Engineer: Which surface of the target, a hydrogenase maturation protease from Thermoproteaceae, does this minibinder cover?

Target: MGDMAVGLRVGELLNNVINDDRIKLIDVSMDALSAVDLINRENPDVVILIGAKRRSRPKGTIEILKPDLNPPSNPLEANDLLRPSLDGRVCITDVPNGIRVLGTTAREIWLVECEPPYDEPYIGLSEEGERCAQRMMHEVLDLIRKYIDT

Starting binder: MIKILVLIISKLDHKKFGFKSRKEFIKHLRKEYPELSSLKNGVYKSIEYKGYKIMLKDDNIIVEK

The predicted pose of the binder on its target:
């Protein structure tokens, strides 16, 4: 709640500026197996995953990451990677974990994360959360420019 | 031609459209779009809702512009 909603705001911002058939913007709330299946059905070259994630970083930290995609070492690790959340929702790390088990056709996977500035149970994005969303939008646009010249 | 998929990871899809819970949002969509009432498990059905393409599969919601 609160600034965990930063990804939704980034999506709104990106919708206002992206007008290119090569780029598909999708919001997801699904289990990891379904999300990996969606990715592989879309058959993209590049996937950019956007969301809030608590990692004990300073509040409002934005990171651009390449997730670990190495296959699991044993069946117990594989089972742990695929275990769905209690409410069936997708955390930003569940998708790369699903890819480690199921594979993907995508050539590159990026994570664009925000450490949520405020995670209070109230409605809306804080001013700091809005600034994070603006910066995340710019980081996503910069990543896109690596692959397409606009 | 390169294809880029930007995937927004959030737990708040229902709030994008002004609903307090996912259950209320899905119930609303199934009421407004009867074709969503007959969905089988594992089958996506798409509708257009407020300028977005929304696909529903069980309780999974996919929203794209």
């Amino acid at each position: 709640m609160g600034d965990m909603a930063v990804g939704l705001r980034v999506g709104e911002l990106l919708n206002n500026v992206i007008n290119d058939d090569r780029i598909k913007l999708i919001d997801v709330s699904m289990d990891a197996l379904s999300a990996v299946d969606l990715i592989n059905r879309e058959n993209p070259d590049v996937v950019i995953l956007i969301g809030a994630k608590r990692r004990s970083r300073p509040k409002g930290t934005i990171e651009i990451l390449k997730p670990d995609l190495n296959p699991p070492s044993n069946p117990l690790e594989a089972n742990d990677l695929l275990r769905p959340s209690l409410d069936g929702r997708v955390c930003i790390t569940d998708v790369p974990n699903g890819i480690r088990v199921l594979g993907t056709t995508a050539r590159e996977i990026w994570l664009v994360e925000c450490e949520p500035p405020y995670d209070e149970p109230y409605i809306g994005l804080s001013e700091e959360g809005e600034r994070c969303a603006q910066r995340m939008m710019h980081e996503v646009l910069d990543l896109i420019r690596k692959y397409i010249d606009t | 031609m390169i294809k880029i998929l930007v995937l927004i990871i959030s737990k708040l899809d229902h709030k994008k459209f002004g609903f307090k819970s996912r259950k209320e949002f899905i119930k609303h969509l199934r009421k407004e779009y009867p074709e969503l009432s007959s969905l089988k498990n594992g089958v996506y059905k798409s509708i257009e809702y407020k300028g977005y393409k929304i696909m529903l599969k069980d309780d999974n919601i996919i929203v794209e512009k």

Analyst: Mainly two target strands, I23 to S29 and V46 to I50, and the helices around them. The binder's first strand, I4 to I8, hydrogen-bonds to both backbones and sets its side chains among largely hydrophobic neighbours. All structures and binding outcomes here are computed, not measured.

Engineer: What does I8→V + K16→M do to the binder?

Analyst: I8 touches target G7, G11, L25, D27 and I50, and K16 forms a salt bridge with target D27. Predicted binding is unchanged, so the starting design remains the current lead. The pose shifts: valine keeps the backbone bonds and target G7, while methionine meets target M1. The lost contacts appear dispensable in this pose.

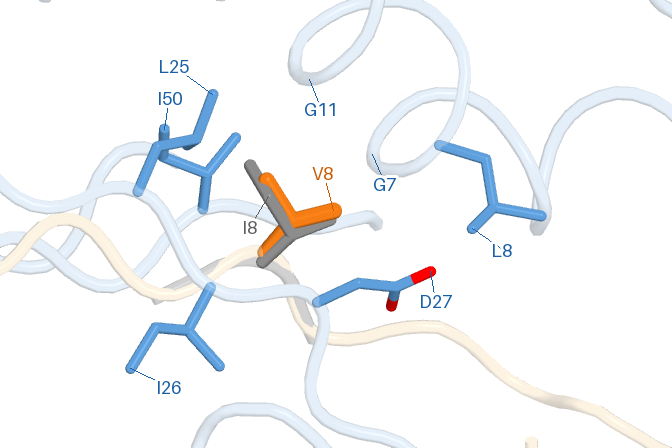
I8→V beside target G7, D27 and I50, with the old side chain gray, the new one orange and target residues blue. Throughout, dashed lines are the polar contacts of just the one model drawn; the text counts only contacts that most of the models share.

Engineer: And L7→W + N60→L?

Analyst: L7 sits among target I26, V28, I39 and L49; N60 touches target M30 and hydrogen-bonds to S34. The candidate ranks lower and cannot be placed reliably. Tryptophan may be too bulky, or the lost hydrogen bond may matter.

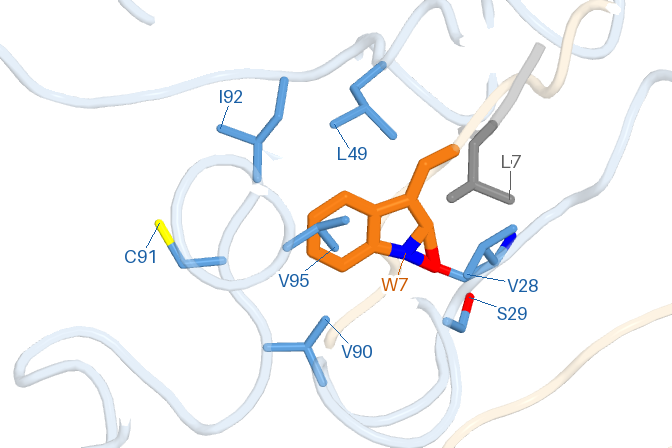
L7→W with target V28, L49 and I92.

Engineer: How about K11→G + D13→I?

Analyst: Loop residue K11 lies against target R89, and D13, in the first helix, hydrogen-bonds to the backbone of target S29. Predicted binding is improved, making this the current lead. Isoleucine covers target D27, V28 and S29, while glycine just grazes V28. Removing a positive charge near arginine and adding hydrophobic contact could both help.

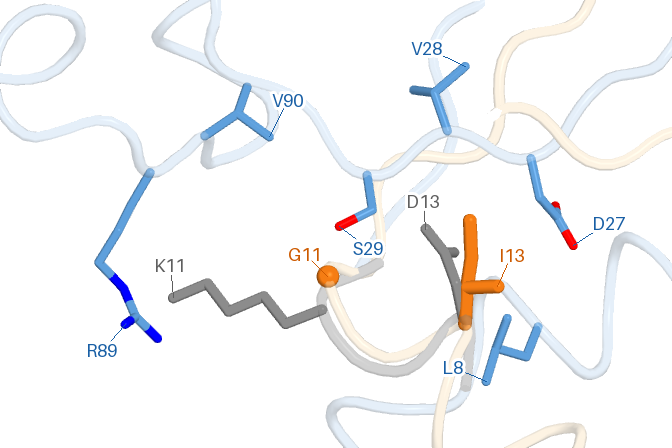
K11→G + D13→I with target D27, V28, S29 and R89.

Engineer: What follows from I8→V + I9→E + E64→D?

Analyst: I8 now also touches target I26. I9 contacts target V90 and I92, and E64 forms a salt bridge with target K24. This candidate is predicted to bind more weakly. Valine loses target L25 and I26, glutamate loses V90, and the shorter aspartate makes no lasting contact. The broken salt bridge and a charge beside hydrophobic residues are both plausible causes.

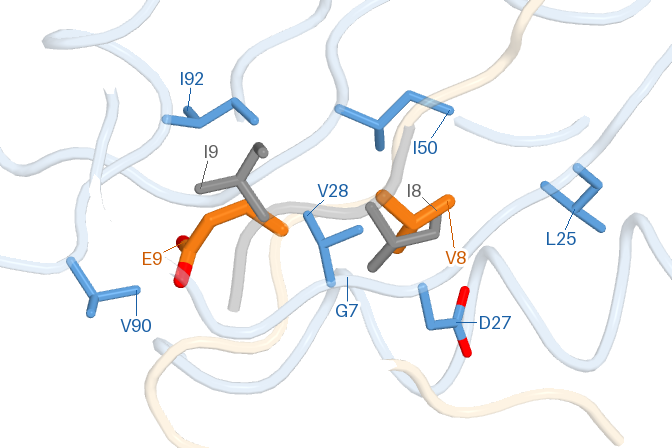
I8→V + I9→E with target L25, V90 and I92.

Engineer: What about K15→L?

Analyst: K15, in the first helix, rests against target M1. The modelled interface improves, and the mutation joins the current lead. Leucine only brushes that methionine, while binder I9 gains target V95 and loses V90. These contacts do not clearly explain the gain.

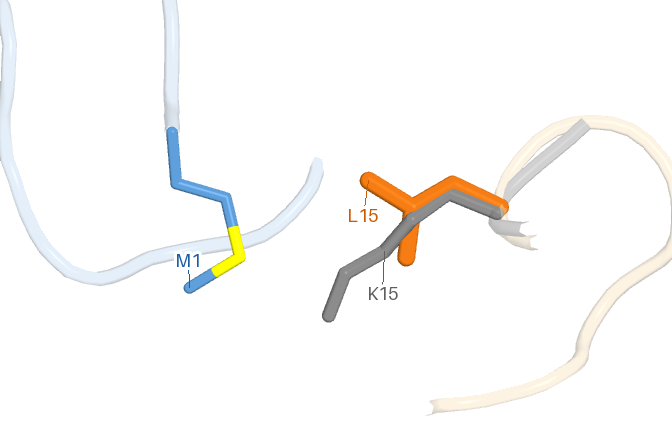
K15→L with target M1.

Engineer: How does S10→Q + N60→Q + I62→V fare?

Analyst: S10 touches target L8, N60 meets target M30 and S34, and I62 spans target I26, V28, M30 and L38. Predicted binding is greatly reduced. Q60 preserves its contacts, Q10 moves to target G51, and V62 retains only V28. Thinner hydrophobic packing is a likely contributor, though no mutation is isolated.

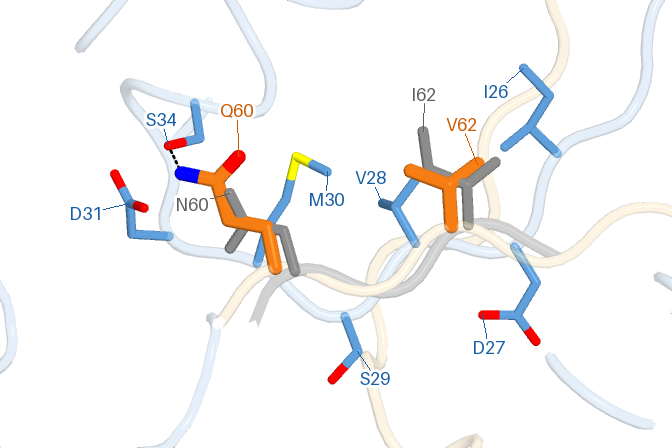
N60→Q + I62→V with target I26, V28, M30 and S34.

Engineer: And I2→L?

Analyst: Near the binder's N-terminus, I2 contacts target D45, Y147 and I148. The swap is predicted to be tolerated, without displacing the current lead. Leucine reaches the same residues, so branching seems unimportant here.

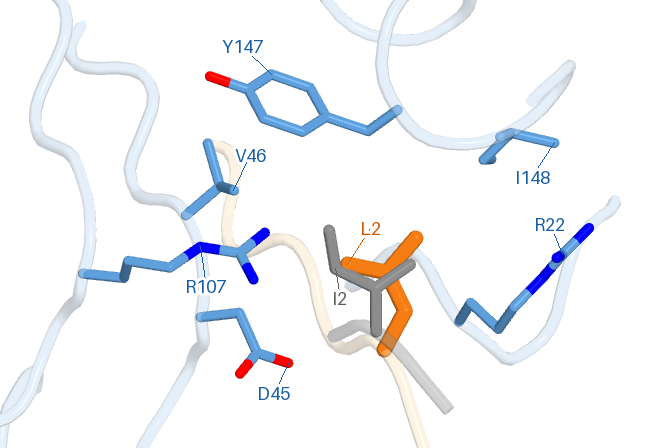
I2→L with target D45, Y147 and I148.

Engineer: What happens with V6→I + I8→P + I9→D?

Analyst: V6 touches target L25, I48 and I50; I8 pairs with the backbone of target I26 and V28; I9 touches target V95. The modelled interface deteriorates sharply. I6 adds target I23 and I144, and D9 hydrogen-bonds to the backbone of target I50 and I92, but P8 loses the strand pairing. Proline has no amide hydrogen to donate, making it the likeliest cause.

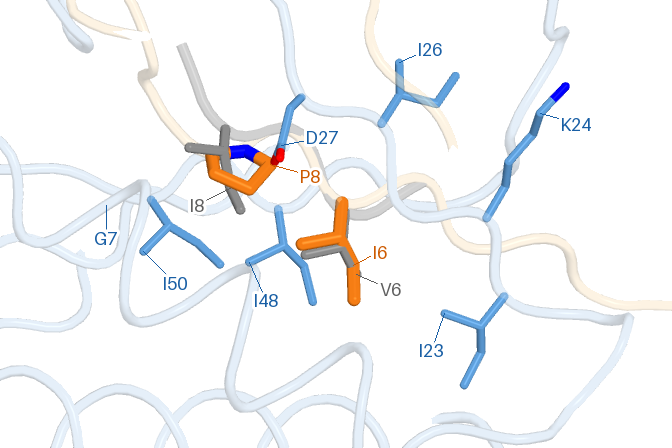
V6→I + I8→P with target I26, D27, I48 and I50.

Engineer: What about S10→P + G11→P + E64→Q?

Analyst: S10 meets target L8, G11 skims target V28 and S29, and E64 rests on target I26. This ranks lower than the current lead. P11 lies against target D27 to S29, but P10 only grazes V90, and Q64 hardly reaches K24 and L25. Adjacent prolines may overconstrain the loop, although the lost charge could also count.

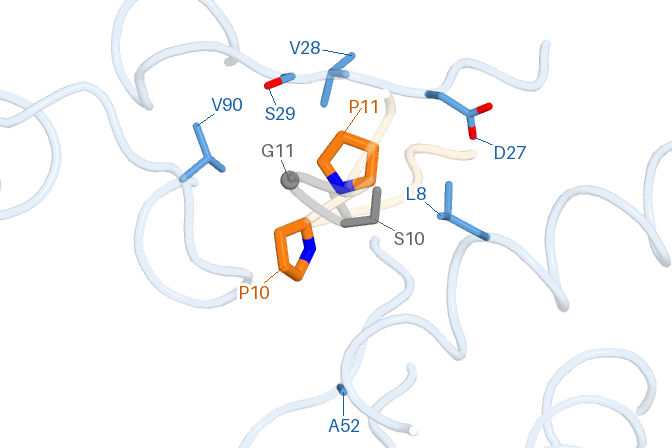
S10→P + G11→P with target L8, V28 and V90, the old binder overlaid on the new pose.

Engineer: And L12→D?

Analyst: From the loop, L12 contacts M4 and A5 on a target helix. The mutation is predicted to be damaging. Aspartate leaves them for a salt bridge with target R89, which apparently cannot repay the lost hydrophobic contact.

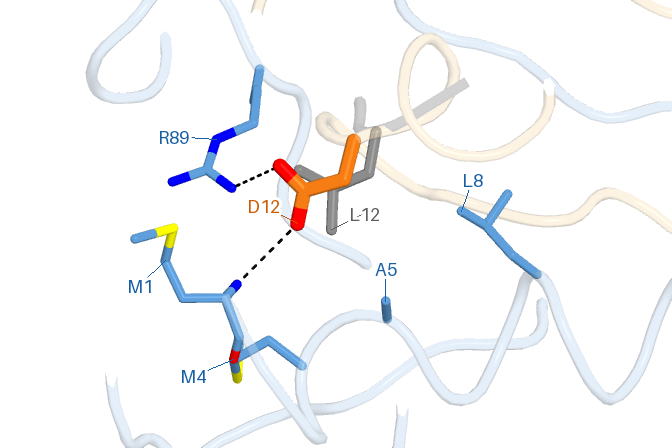
L12→D with target M4, A5 and R89.

Engineer: What does I4→W do?

Analyst: I4 sits among target V46, I48, I144, Y147 and I148. Predicted binding is unchanged, and the current lead stays. Tryptophan keeps the backbone pairing and trades target I148 for I23, suggesting room for a large ring but no benefit from it.

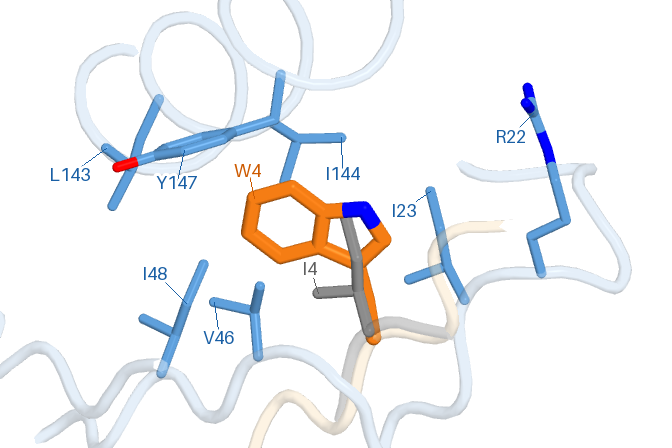
I4→W with target I23, I48, I144 and Y147.

Engineer: How about L5→D + S10→V?

Analyst: L5 lies among target K24, I26, I39, E42 and P44, and S10 touches target L8. The candidate ranks far lower, with no dependable binding arrangement. Burying a negative charge near target E42 is probably costly, though valine may contribute.

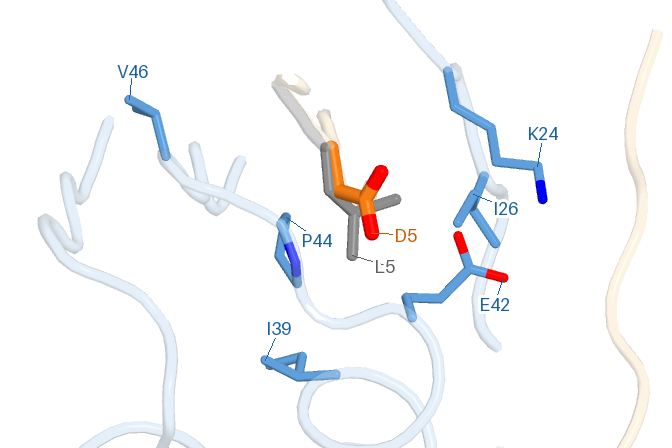
L5→D with target I26, I39 and E42.

Engineer: And L5→M?

Analyst: This replaces the same leucine, beside target K24, I26 and I39. Predicted binding is reduced. Methionine keeps the backbone bonds and most neighbours but loses target K24, while binder I4 loses target I48. The site seems to favor leucine's branched shape as well as its hydrophobicity.

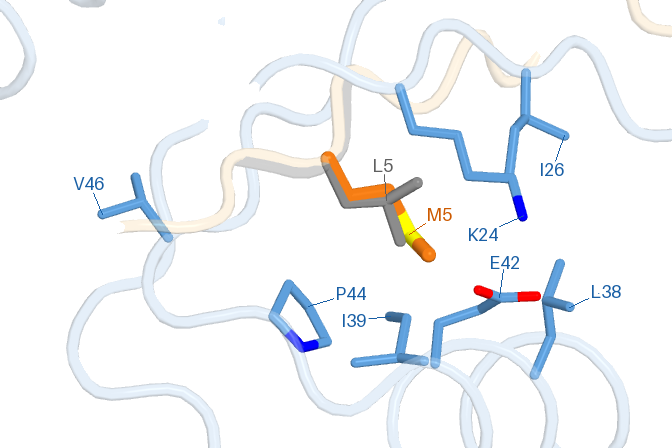
L5→M with target K24, I26, I39 and P44.

Engineer: What comes of K3→Y?

Analyst: K3 touches target P44 and makes backbone bonds to D45 and V46. It ranks about level with the current lead, which is kept. Tyrosine preserves those contacts, adds target K24 and N43, and hydrogen-bonds to E42. Perhaps the backbone does most of the work here.

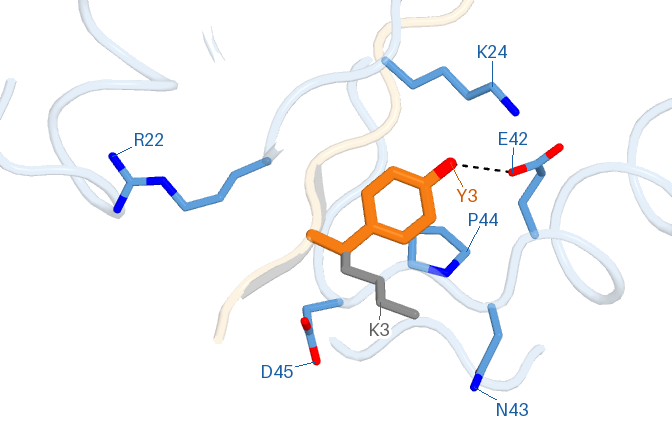
K3→Y with target K24, E42, N43 and P44.

Engineer: And I2→P + L5→Y + I61→W?

Analyst: I2 touches target D45, Y147 and I148, L5 occupies the site by target I39, and I61 pairs with target S29. The candidate is predicted to bind much more weakly. P2 loses target I148, W61 adds a hydrogen bond to S29, and Y5 bonds to E42 but loses I39. Given the methionine result, a poor fit at position 5 is a reasonable suspect.

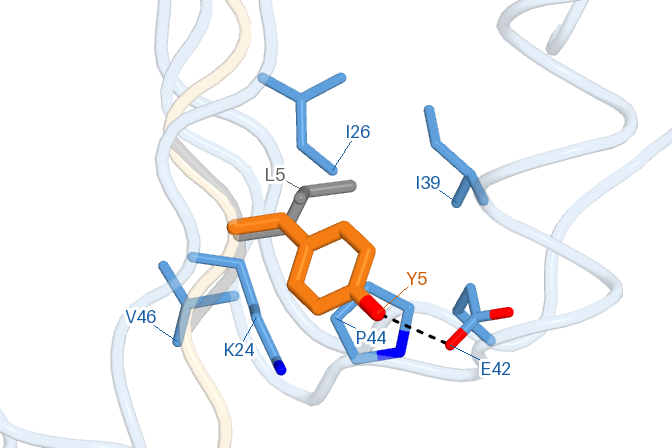
L5→Y with target I26, I39 and E42.

Engineer: What about I8→H?

Analyst: I8, ending the first strand, touches target G7, L25, D27 and I50. The mutation is predicted to be advantageous and enters the current lead. Histidine keeps the strand pairing, exchanges target L25 for L8, and hydrogen-bonds to D27. This site may welcome a polar group, although new contacts from binder V6 and I9 could also help.

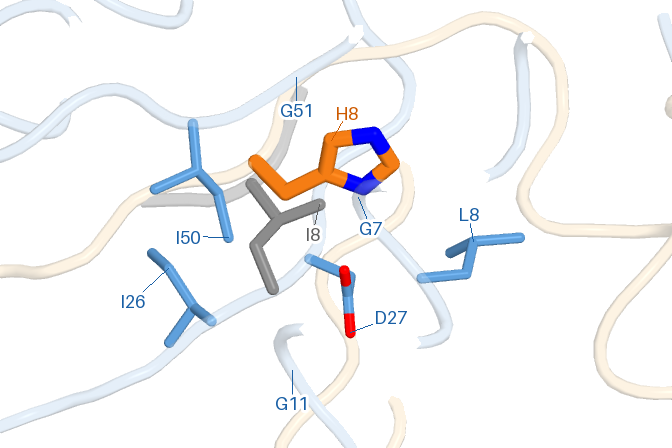
I8→H with target G7, L8, D27 and I50.

Engineer: How does I2→P + H8→D + I13→V compare?

Analyst: I2 now touches target K24, H8 hydrogen-bonds to target D27, and I13 covers target D27 to S29. It is predicted to bind more tightly and becomes the current lead. Proline keeps K24, valine gains a backbone bond to S29, and binder G11 pairs with target V28. Aspartate loses the side-chain hydrogen bond and sits near the like-charged D27, which the contacts cannot explain as helpful. A better-seated loop may compensate, but no mutation can be credited alone.

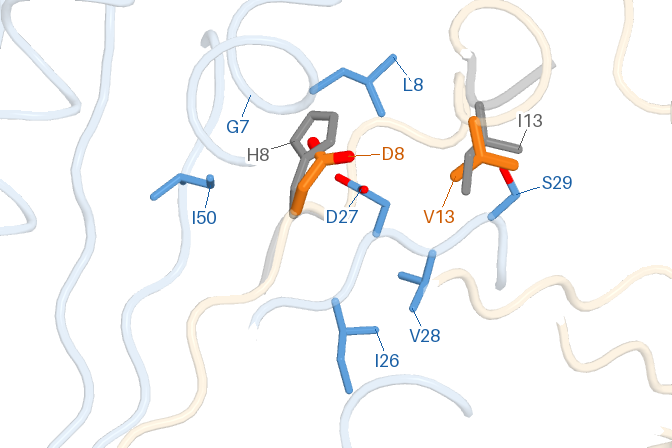
H8→D + I13→V with target D27, V28 and S29.

Engineer: And I9→L?

Analyst: I9 contacts target V28 and I92. Predicted binding is essentially unchanged, so isoleucine stays. Leucine keeps target I92, trades V28 for L49 and V95, and makes a backbone bond to I50. Either hydrophobic shape seems to fit.

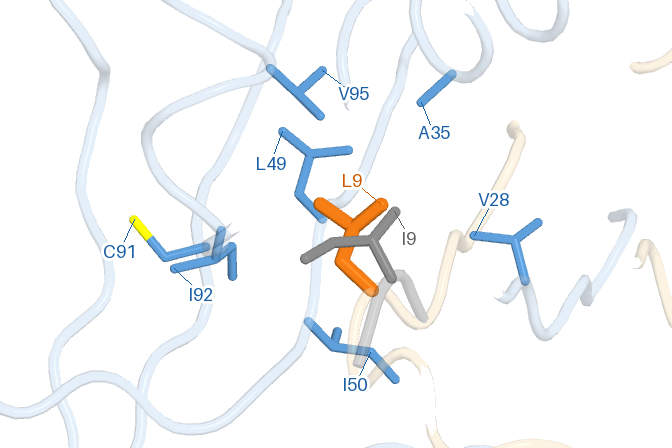
I9→L with target V28, L49, I92 and V95.

Engineer: Which design is best overall?

Analyst: The one carrying I2→P + I8→D + K11→G + D13→V + K15→L. It ranks far higher than the start, with a confidently modelled interface.

Its sequence: MPKILVLDISGLVHLKFGFKSRKEFIKHLRKEYPELSSLKNGVYKSIEYKGYKIMLKDDNIIVEK

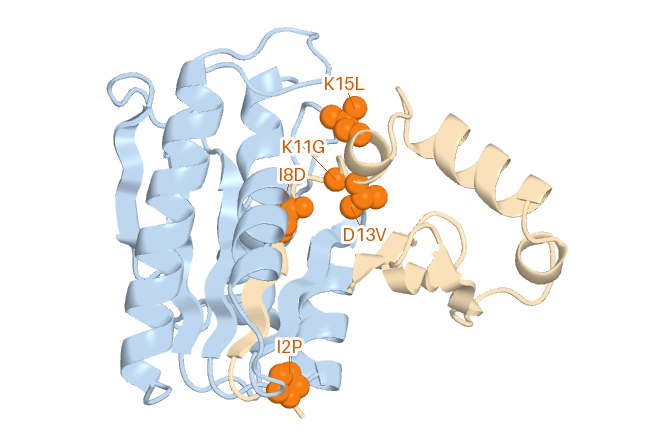
The whole final complex, target pale blue and binder pale orange, with side chains that differ from the start as orange spheres.

Engineer: What does this target want from a binder?

Analyst: The predictions favor a strand, binder positions 4 to 8, paired with both target strands. Its side chains at 4 to 7 are hydrophobic: position 4 accepts isoleucine or tryptophan, while 5 prefers leucine even to methionine. Position 8 can be polar, with histidine the only isolated improvement there. Beyond the strand, they favor isoleucine or leucine at 9, leucine at 12 against target M4 and A5, and leucine over lysine at 15. Glycine at 11 and a branched hydrophobic residue at 13 do well together, and isoleucine at 62 appears worth keeping against target V28, M30 and L38. Positions 2 and 3 are forgiving.

They disfavor trading the hydrophobic contact at 12 for a salt bridge. On evidence from combined mutations only, they also argue against proline at 8, adjacent prolines at 10 and 11, acidic residues at 5 or 9, and large rings at 5 or 7.